The target is an HPr-rel-A system PqqD family peptide chaperone from Crenothrix polyspora, possibly one domain of it: MTQNTRWQSVSNIELYTTQENEDNNSIVYNPLSGETHQLNLMAIDALNFLHQPASVSALTQHICSLYQTDSTDDIHLHMTQLIEQFDDLGLIKLCQS

The starting design is a 91-residue minibinder: SKKLKKELKKALIDELIELKKENPDEKPPKIKGKNGFVIFQNVGMFGEPIDDSDIKKFVDIVVENKDLLEKIFKNILPDEDLKLFEEYLKQ

This is the structural model for those sequences.
Amino acid sequence: MTQNTRWQSVSNIELYTTQENEDNNSIVYNPLSGETHQLNLMAIDALNFLHQPASVSALTQHICSLYQTDSTDDIHLHMTQLIEQFDDLGLIKLCQS
Amino acid sequence: SKKLKKELKKALIDELIELKKENPDEKPPKIKGKNGFVIFQNVGMFGEPIDDSDIKKFVDIVVENKDLLEKIFKNILPDEDLKLFEEYLKQ
């Protein structure tokens, strides 16, 4: 995965949350696959940021800022793994523009 | 009703626990319906097991969203749970 590659979330993904979930986890339903996934808070934040096309580096900087951390190398590794998972599940796609 | 919702939650949790036993060693951890489609997979947890708390959180969200409940469970519930499921959806 290169620094210049940009990803964007698929437009038809449905997000469901309940106020009773103390961990602020959410469910994502993908109507194209018919599959359901439970996302933790950081995965939700990443997917929301990807509503606009973004690189792994831009996503990493956003997550570091949001969580007020300078552990950039660790976050970059985690975001790289997360993007691979999102792509495998059909939640994001390569952005060509 | 509260009683019908509580009964449905228990039935769904029990069914997901049984379905989880069908693929205990699958990696990454996931729960599949009898049709082979993934019902539930944790994202962002990279290989951590699905525990009963994860199942409960999932069911708590799903029962509050009848459209989602129908999409996920319409074709995978055993016959004994379908009556309860259909009664809940009609409310």
């Amino acid at each position: 995965m290169t620094q210049n590659t940009r990803w964007q979330s698929v437009s038809n993904i449905e997000l469901y949350t309940t106020q009773e979930n103390e961990d602020n986890n959410s469910i994502v339903y993908n109507p194209l696959s018919g599959e359901t996934h439970q996302l933790n808070l950081m995965a939700i934040d990443a997917l929301n940021f990807l509503h606009q096309p973004a690189s792994v580096s831009a996503l990493t900087q956003h997550i570091c800022s949001l969580y007020q951390t300078d552990s950039t190398d660790d976050i970059h590794l985690h975001m790289t793994q997360l993007i691979e998972q999102f792509d495998d599940l059909g939640l994001i796609k390569l952005c060509q523009s | 009703s509260k009683k019908l919702k509580k009964e449905l939650k228990k039935a769904l949790i029990d069914e997901l626990i049984e379905l989880k036993k069908e693929n205990p060693d699958e990696k990454p951890p996931k729960i599949k319906g009898k049709n082979g489609f993934v019902i539930f997979q944790n994202v962002g947890m990279f290989g951590e097991p699905i525990d009963d708390s994860d199942i409960k959180k999932f069911v708590d969200i799903v029962v509050e969203n009848k459209d989602l409940l129908e999409k996920i469970f319409k074709n995978i519930l055993p016959d004994e749970d379908l009556k309860l499921f259909e009664e809940y959806l009609k409310q």

The site has two parts. The binder's second and third helices lie across target strands bearing Tyr16, Ile27, Tyr29 and Thr36. A long binder loop follows target Glu35 to Leu39 and reaches the helical residues His78, Gln85 and Phe86. All structures here are computed, and each verdict reflects a prediction about the interface, with no affinity measured. Every trial mutates the parent, meaning the best binder so far.

## Trial 1: two helices

Q: What do Phe58→Ile and Leu68→Lys do together?

A: The design ranks worse. In the parent, Phe58 of helix 2 rests on target Ile27 and Thr36, and Leu68 of helix 3 on target Tyr16 and Tyr29. Reduced hydrophobic cover is a plausible cause, but the variant cannot be placed reliably, and neither mutation can be singled out.

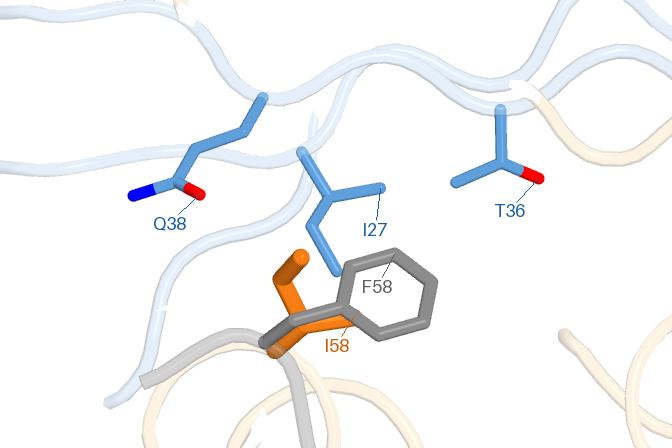
Phe58→Ile near target Ile27, Thr36 and Gln38, with the old side chain gray, the new one orange and target residues blue. Throughout, dashed lines are the polar contacts of just the one model drawn; only those that persist from model to model count as bonds in the text.

## Trial 2: position 40

Q: How does the loop take Phe40→Lys?

A: Predicted binding is about the same, so the parent stays. Phenylalanine lies against target Gln38, whereas lysine forms a salt bridge with target Glu35, pairs backbones with Thr36 and touches His37 and Leu89. Binder Gln41 and Asn42 lose hydrogen bonds to target Gln38, which may cancel the gain.

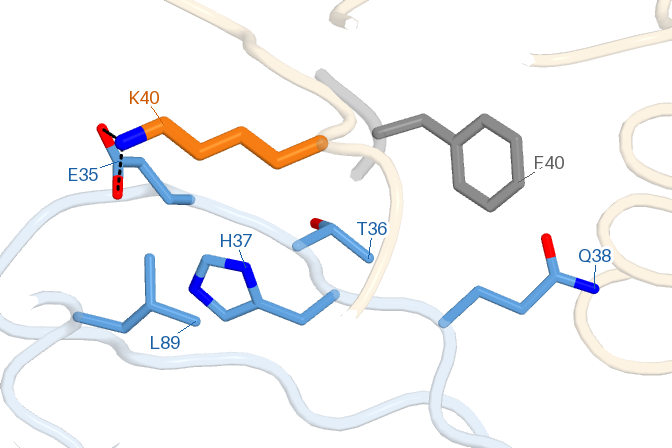
Phe40→Lys beside target Glu35 to Gln38 and Leu89.

## Trial 3: positions 43 and 71

Q: What follows from Val43→Leu with Lys71→Ala?

A: This pair is predicted to bind worse, and its placement is uncertain. The parent's loop residue Val43 nestles among target His37, Leu39, Gln85 and Phe86, while Lys71 in helix 3 pairs with target Glu14. Leucine may fit poorly, and alanine cannot make that salt bridge.

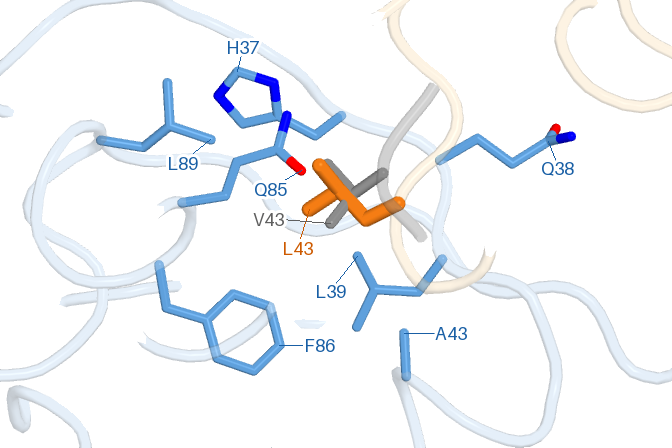
Val43→Leu among target His37, Leu39, Gln85 and Phe86.

## Trial 4: between the helices

Q: Does Asn65→Gly make a difference?

A: By the model, binding becomes less likely. Asn65, in the link between helices 2 and 3, leans on target Tyr16. Glycine removes that side chain and may loosen the link, though there is no dependable complex to check.

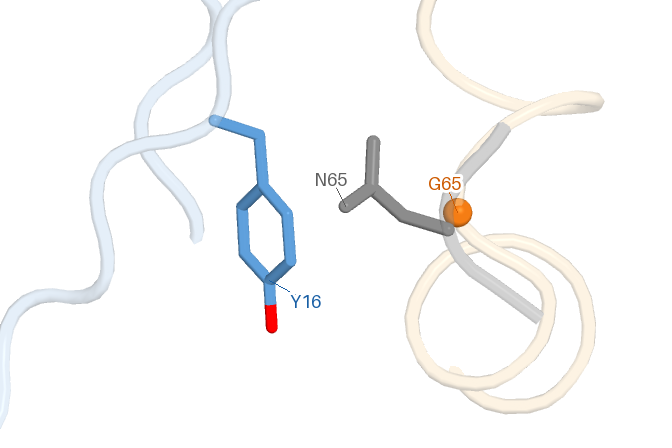
Asn65→Gly next to target Tyr16.

## Trial 5: neighbors in helix 3

Q: How do Asp67→Trp and Leu68→Gly fare?

A: The modelled interaction gets weaker. Unlike Asp67, which has no stable partner, tryptophan hydrogen-bonds to target Glu14 and covers Tyr16, Ile27, Tyr29 and Thr36. However, glycine gives up leucine's packing against both target tyrosines, and the binder shifts. The added ring apparently does not compensate.

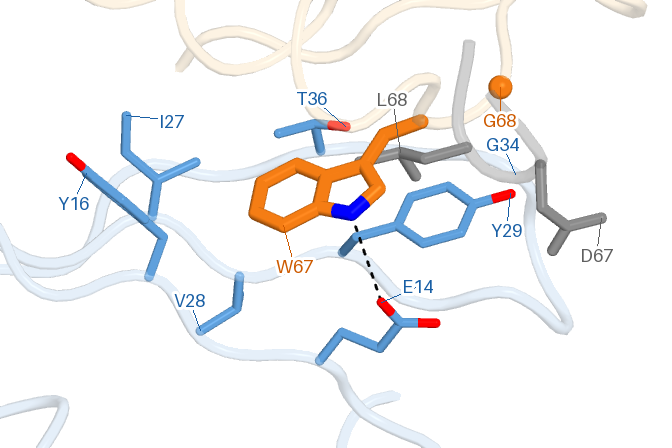
Asp67→Trp and Leu68→Gly near target Glu14, Tyr16 and Tyr29, with the old binder laid onto the new pose.

## Trial 6: position 61

Q: What happens with Ile61→Lys in helix 2?

A: The ranking hardly moves, and the parent is kept. Isoleucine contacts target Tyr16, Thr18, Ser26 and Ile27. Lysine still lies against Thr18 and Ile27, and adds a salt bridge to target Asp23 and a hydrogen bond to Gln38. Polar gains seem to balance lost packing.

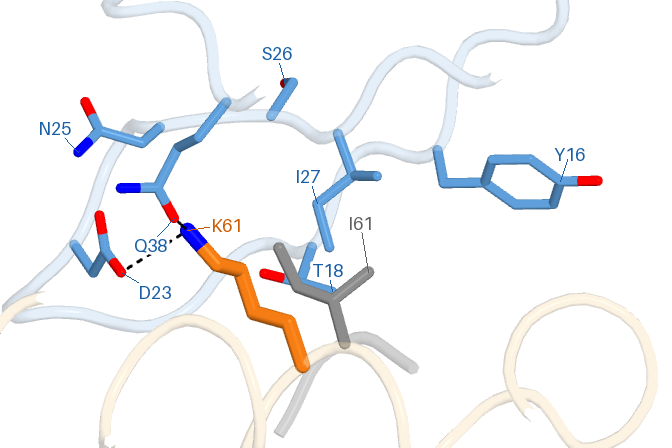
Ile61→Lys with target Tyr16, Thr18, Asp23, Ile27 and Gln38.

## Trial 7: position 71

Q: What is the effect of Lys71→Tyr?

A: A weaker binder is expected. Both side chains rest on target Tyr29, but tyrosine trades the salt bridge with target Glu14 for a hydrogen bond to the Gly34 backbone. The charge pair may be worth more, although the binder's loop contacts also rearrange.

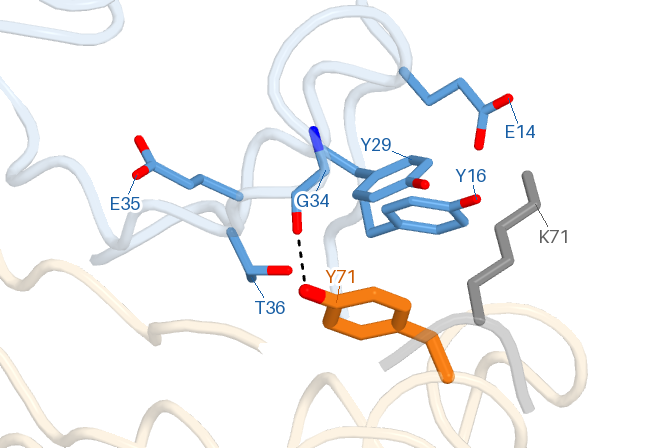
Lys71→Tyr near target Glu14, Tyr29 and Gly34.

## Trial 8: position 72

Q: Does Ile72→Thr in helix 3 matter?

A: It ranks roughly level with the parent and is not adopted. Isoleucine sits against target Thr36, which the smaller threonine only grazes, suggesting that this contact contributes little.

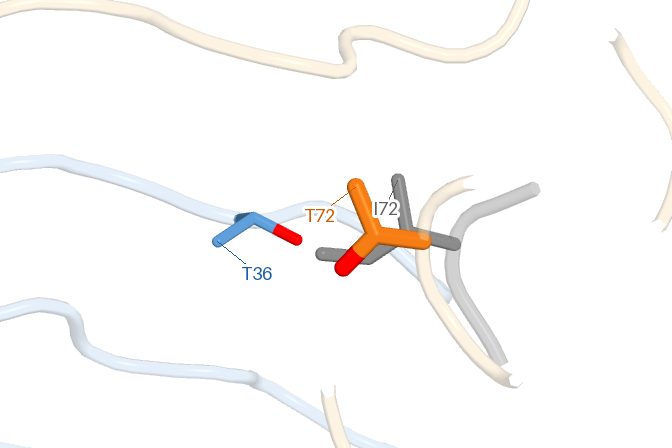
Ile72→Thr beside target Thr36.

## Trial 9: two loop phenylalanines

Q: What comes of Phe40→Leu with Phe46→Met?

A: The design is predicted to bind better and becomes the parent. Leu40 gives up phenylalanine's contact with target Gln38, while flexible Met46 keeps target His78 and adds Gln81. Binder Ile39 gains backbone pairing with target Thr36 and binder Gly44 bonds to target His78, although binder Gln41 loses its pairing with target Gln38. The loop may settle more comfortably, through either mutation or both.

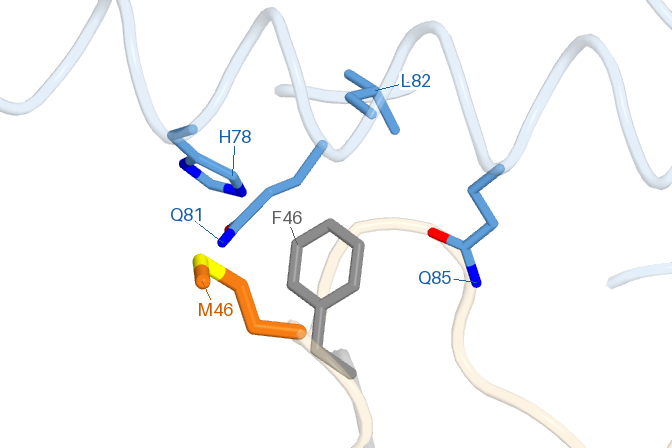
Phe46→Met by target His78, Gln81, Leu82 and Gln85.

## Trial 10: positions 38 and 41

Q: How does this parent respond to Val38→Pro and Gln41→His?

A: The variant ranks worse. Proline, like valine, only brushes the target. Histidine engages more than glutamine, bonding to target Thr36, His37 and Gln38, but the recently gained contacts of binder Gly44 with target His78 and binder Met46 with target Gln81 disappear. A local gain may cost more farther along the loop.

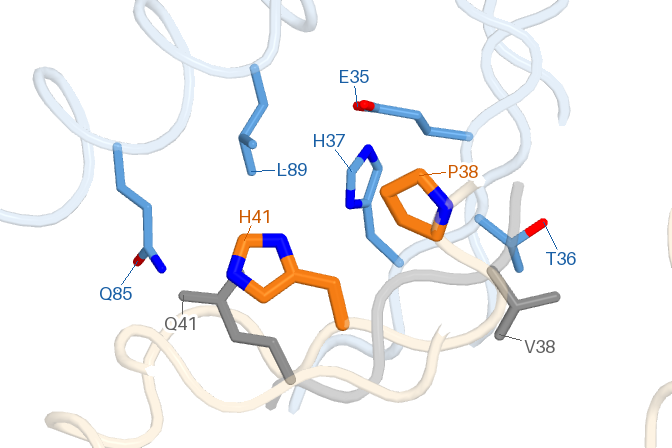
Val38→Pro and Gln41→His near target Glu35, Thr36, His37 and Leu89.

## Trial 11: positions 41 and 61

Q: What if Gln41→His comes with Ile61→Phe instead?

A: Predicted binding is far worse, and no trustworthy arrangement emerges. The parent's Gln41 hardly meets the target, but Ile61 fits against target Tyr16 to Thr18 and Asn25 to Ile27. A rigid ring might crowd that patch, though histidine could share the blame.

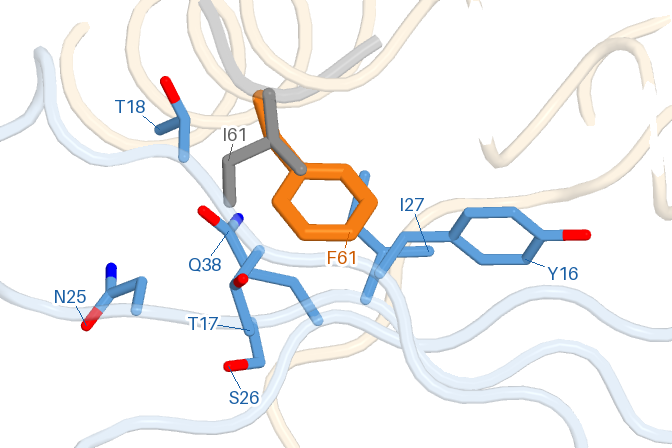
Ile61→Phe near target Tyr16, Thr18 and Ile27, with the variant laid onto the parent's pose.

## Trial 12: position 37

Q: What does Phe37→Lys do in the loop?

A: The modelled interaction gets far stronger, and this becomes the parent. Phenylalanine touches target Glu35 and pairs backbones with Thr36. Lysine lies along target Gly34 and Glu35 and hydrogen-bonds to the Ser33 backbone, while binder Val38 takes over the Thr36 pairing from positions 37 and 39. A flexible chain with a polar tip may let the loop align better. No salt bridge with Glu35 is seen.

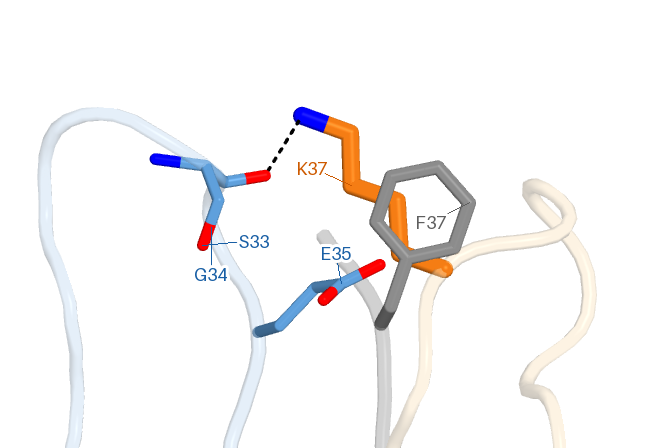
Phe37→Lys alongside target Ser33, Gly34 and Glu35.

## Trial 13: positions 40 and 61

Q: Where do Leu40→Phe and Ile61→Val lead?

A: They give a design that is expected to be a weaker binder. Phenylalanine regains packing on target Gln38, which leucine only skims, while the shorter valine loses target Ser26. Backbone pairing between binder Val43 and target Asn40 also goes, so both helix and loop may sit less snugly.

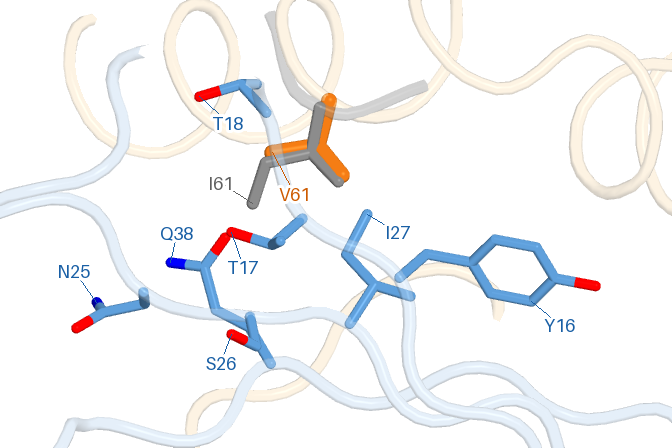
Ile61→Val facing target Tyr16, Thr18, Ser26 and Ile27.

## Trial 14: position 41

Q: How does Gln41→Glu compare with the parent?

A: It ranks worse. Backbone pairing with target Gln38 survives, but packing against target His37 does not. The two side chains are similar in shape, so the negative charge is the likely difficulty.

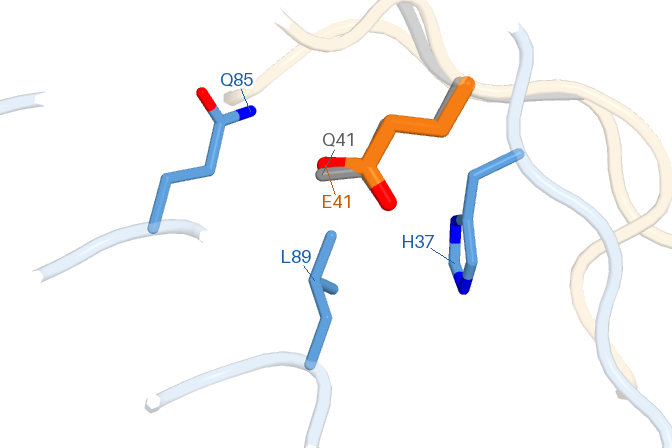
Gln41→Glu near target His37, Gln85 and Leu89.

## Trial 15: positions 39 and 64

Q: What about Ile39→Trp in the loop with Glu64→Asp in helix 2?

A: The model makes this variant less likely to bind. Tryptophan keeps the backbone bond to target Thr36 but adds no contact for its bulk. Aspartate gains a hydrogen bond to target Thr18 yet stays near the like-charged target Glu20. Binder Gln41 comes away from target His37, which may contribute.

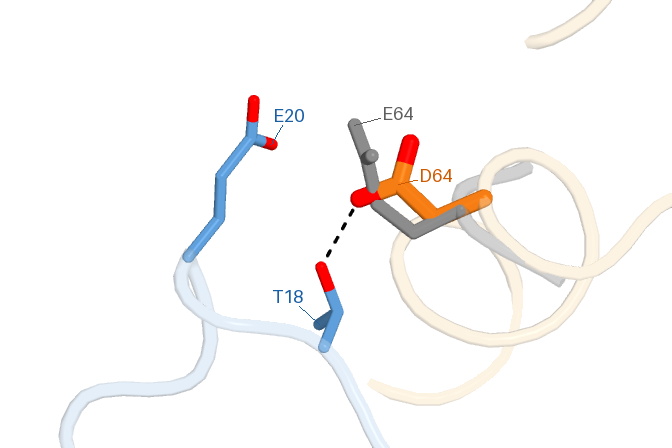
Glu64→Asp beside target Thr18 and Glu20.

## Trial 16: along the target strand

Q: What results from Val38→Lys and Gln41→Asn?

A: The design ranks far worse. Both positions keep their contacts along target Glu35 to Gln38, and asparagine adds a hydrogen bond to His37. Binder Val43 loses backbone pairing with target Asn40, but the contacts do not explain so large a drop.

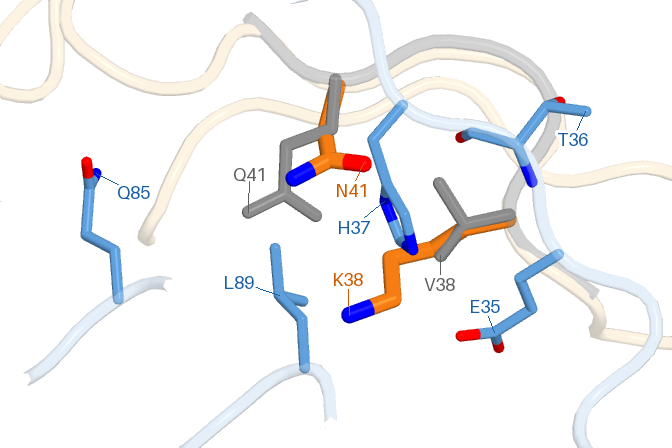
Val38→Lys and Gln41→Asn with target Glu35, Thr36 and His37.

## Trial 17: neighbors in helix 2

Q: How do Ile61→His and Val62→Leu affect the design?

A: It is expected to be a much weaker binder. Histidine keeps isoleucine's partners and bonds to the backbone of target Tyr16 and Thr18, while leucine loses valine's faint touch on target Ile27. Binder Asp54 and Phe58 lose their backbone bonds to target Gln38, hinting that the helix is less well seated.

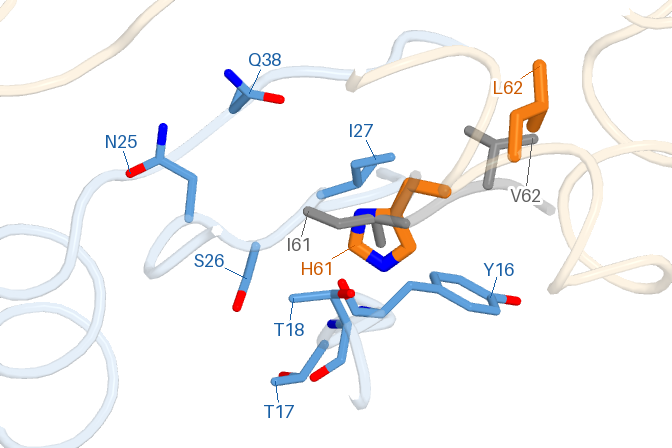
Ile61→His and Val62→Leu near target Tyr16, Thr18, Ile27 and Gln38.

## Trial 18: positions 44 and 57

Q: What changes with Gly44→Asn and Lys57→Glu?

A: The modelled interaction weakens. In the loop, asparagine forfeits glycine's backbone bonds to target His78 and Gln85, perhaps for lack of room. In helix 2, charge reversal ends the salt bridge with target Asp23, and glutamate meets target Asn25 instead. Either loss could be responsible.

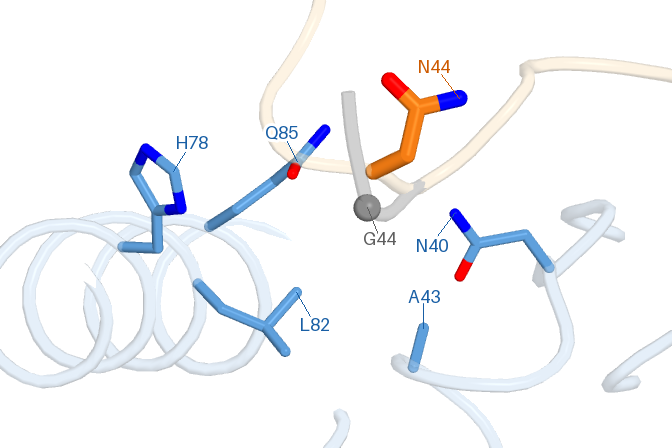
Gly44→Asn among target Asn40, His78 and Gln85.

## Trial 19: position 65

Q: How does Asn65→Ile turn out?

A: It is predicted to bind far worse. Isoleucine still touches target Tyr16 but cannot make asparagine's hydrogen bond to the Thr17 backbone, and binder Ile61 loses target Tyr16, Thr17 and Ser26. Together with the glycine result, this suggests that asparagine helps position the end of helix 2.

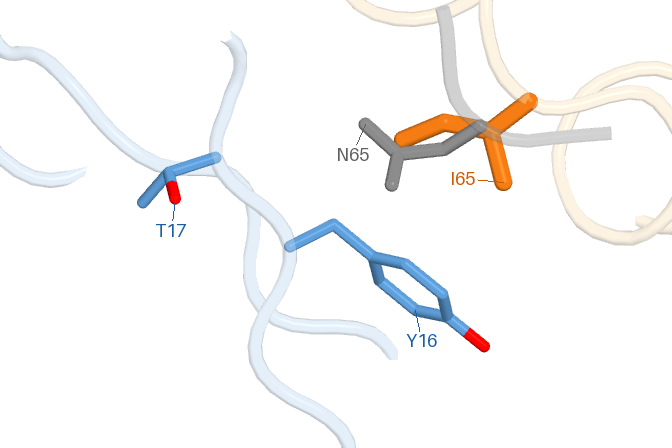
Asn65→Ile next to target Tyr16 and Thr17.

## What the target wants

The best design comes from trial 12, carries Phe37→Lys, Phe40→Leu and Phe46→Met, and ranks far better than the start: SKKLKKELKKALIDELIELKKENPDEKPPKIKGKNGKVILQNVGMMGEPIDDSDIKKFVDIVVENKDLLEKIFKNILPDEDLKLFEEYLKQ

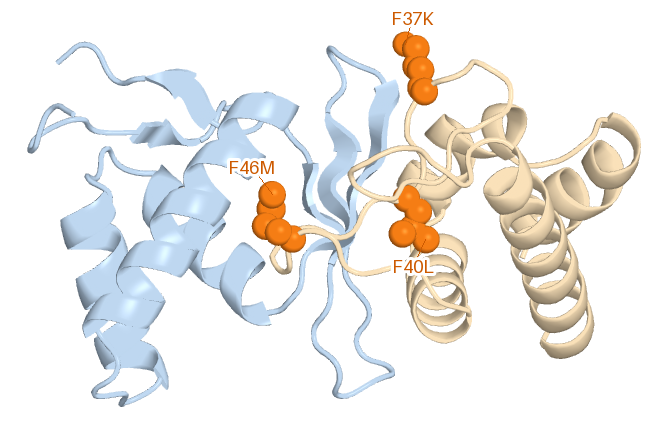
The final complex, with the target pale blue, the binder pale orange and the side chains that differ from the start as orange spheres.

The predictions favor a binder loop that pairs its backbone with target Thr36, Gln38 and Asn40, here through Val38, Gln41 and Val43. Binder Val43 also tucks against target Leu39 and Phe86, and small Gly44 offers its backbone to target His78 and Gln85. Lysine at binder position 37 is the one gain traced to a single mutation. Leucine at 40 and methionine at 46 are favored as a pair over phenylalanines.

Across the target's Tyr16, Ile27 and Tyr29, the favored design lays hydrophobic Phe58, Ile61 and Leu68. Around them, binder Asn65 supplies a hydrogen bond, and Lys57 and Lys71 meet target Asp23 and Glu14. Lysine at 61 and threonine at 72 are each tolerated in the starting design.

The predictions argue against glycine or isoleucine at binder position 65, glutamate at 41 and tyrosine at 71. Rings at 61 and replacements for Val38, Val43, Gly44, Lys57 or Leu68 also look unfavorable, though that evidence comes only from paired mutations. Extra contacts at one residue often accompany a lower ranking, so each mutation is best judged by its modelled effect on the whole interface.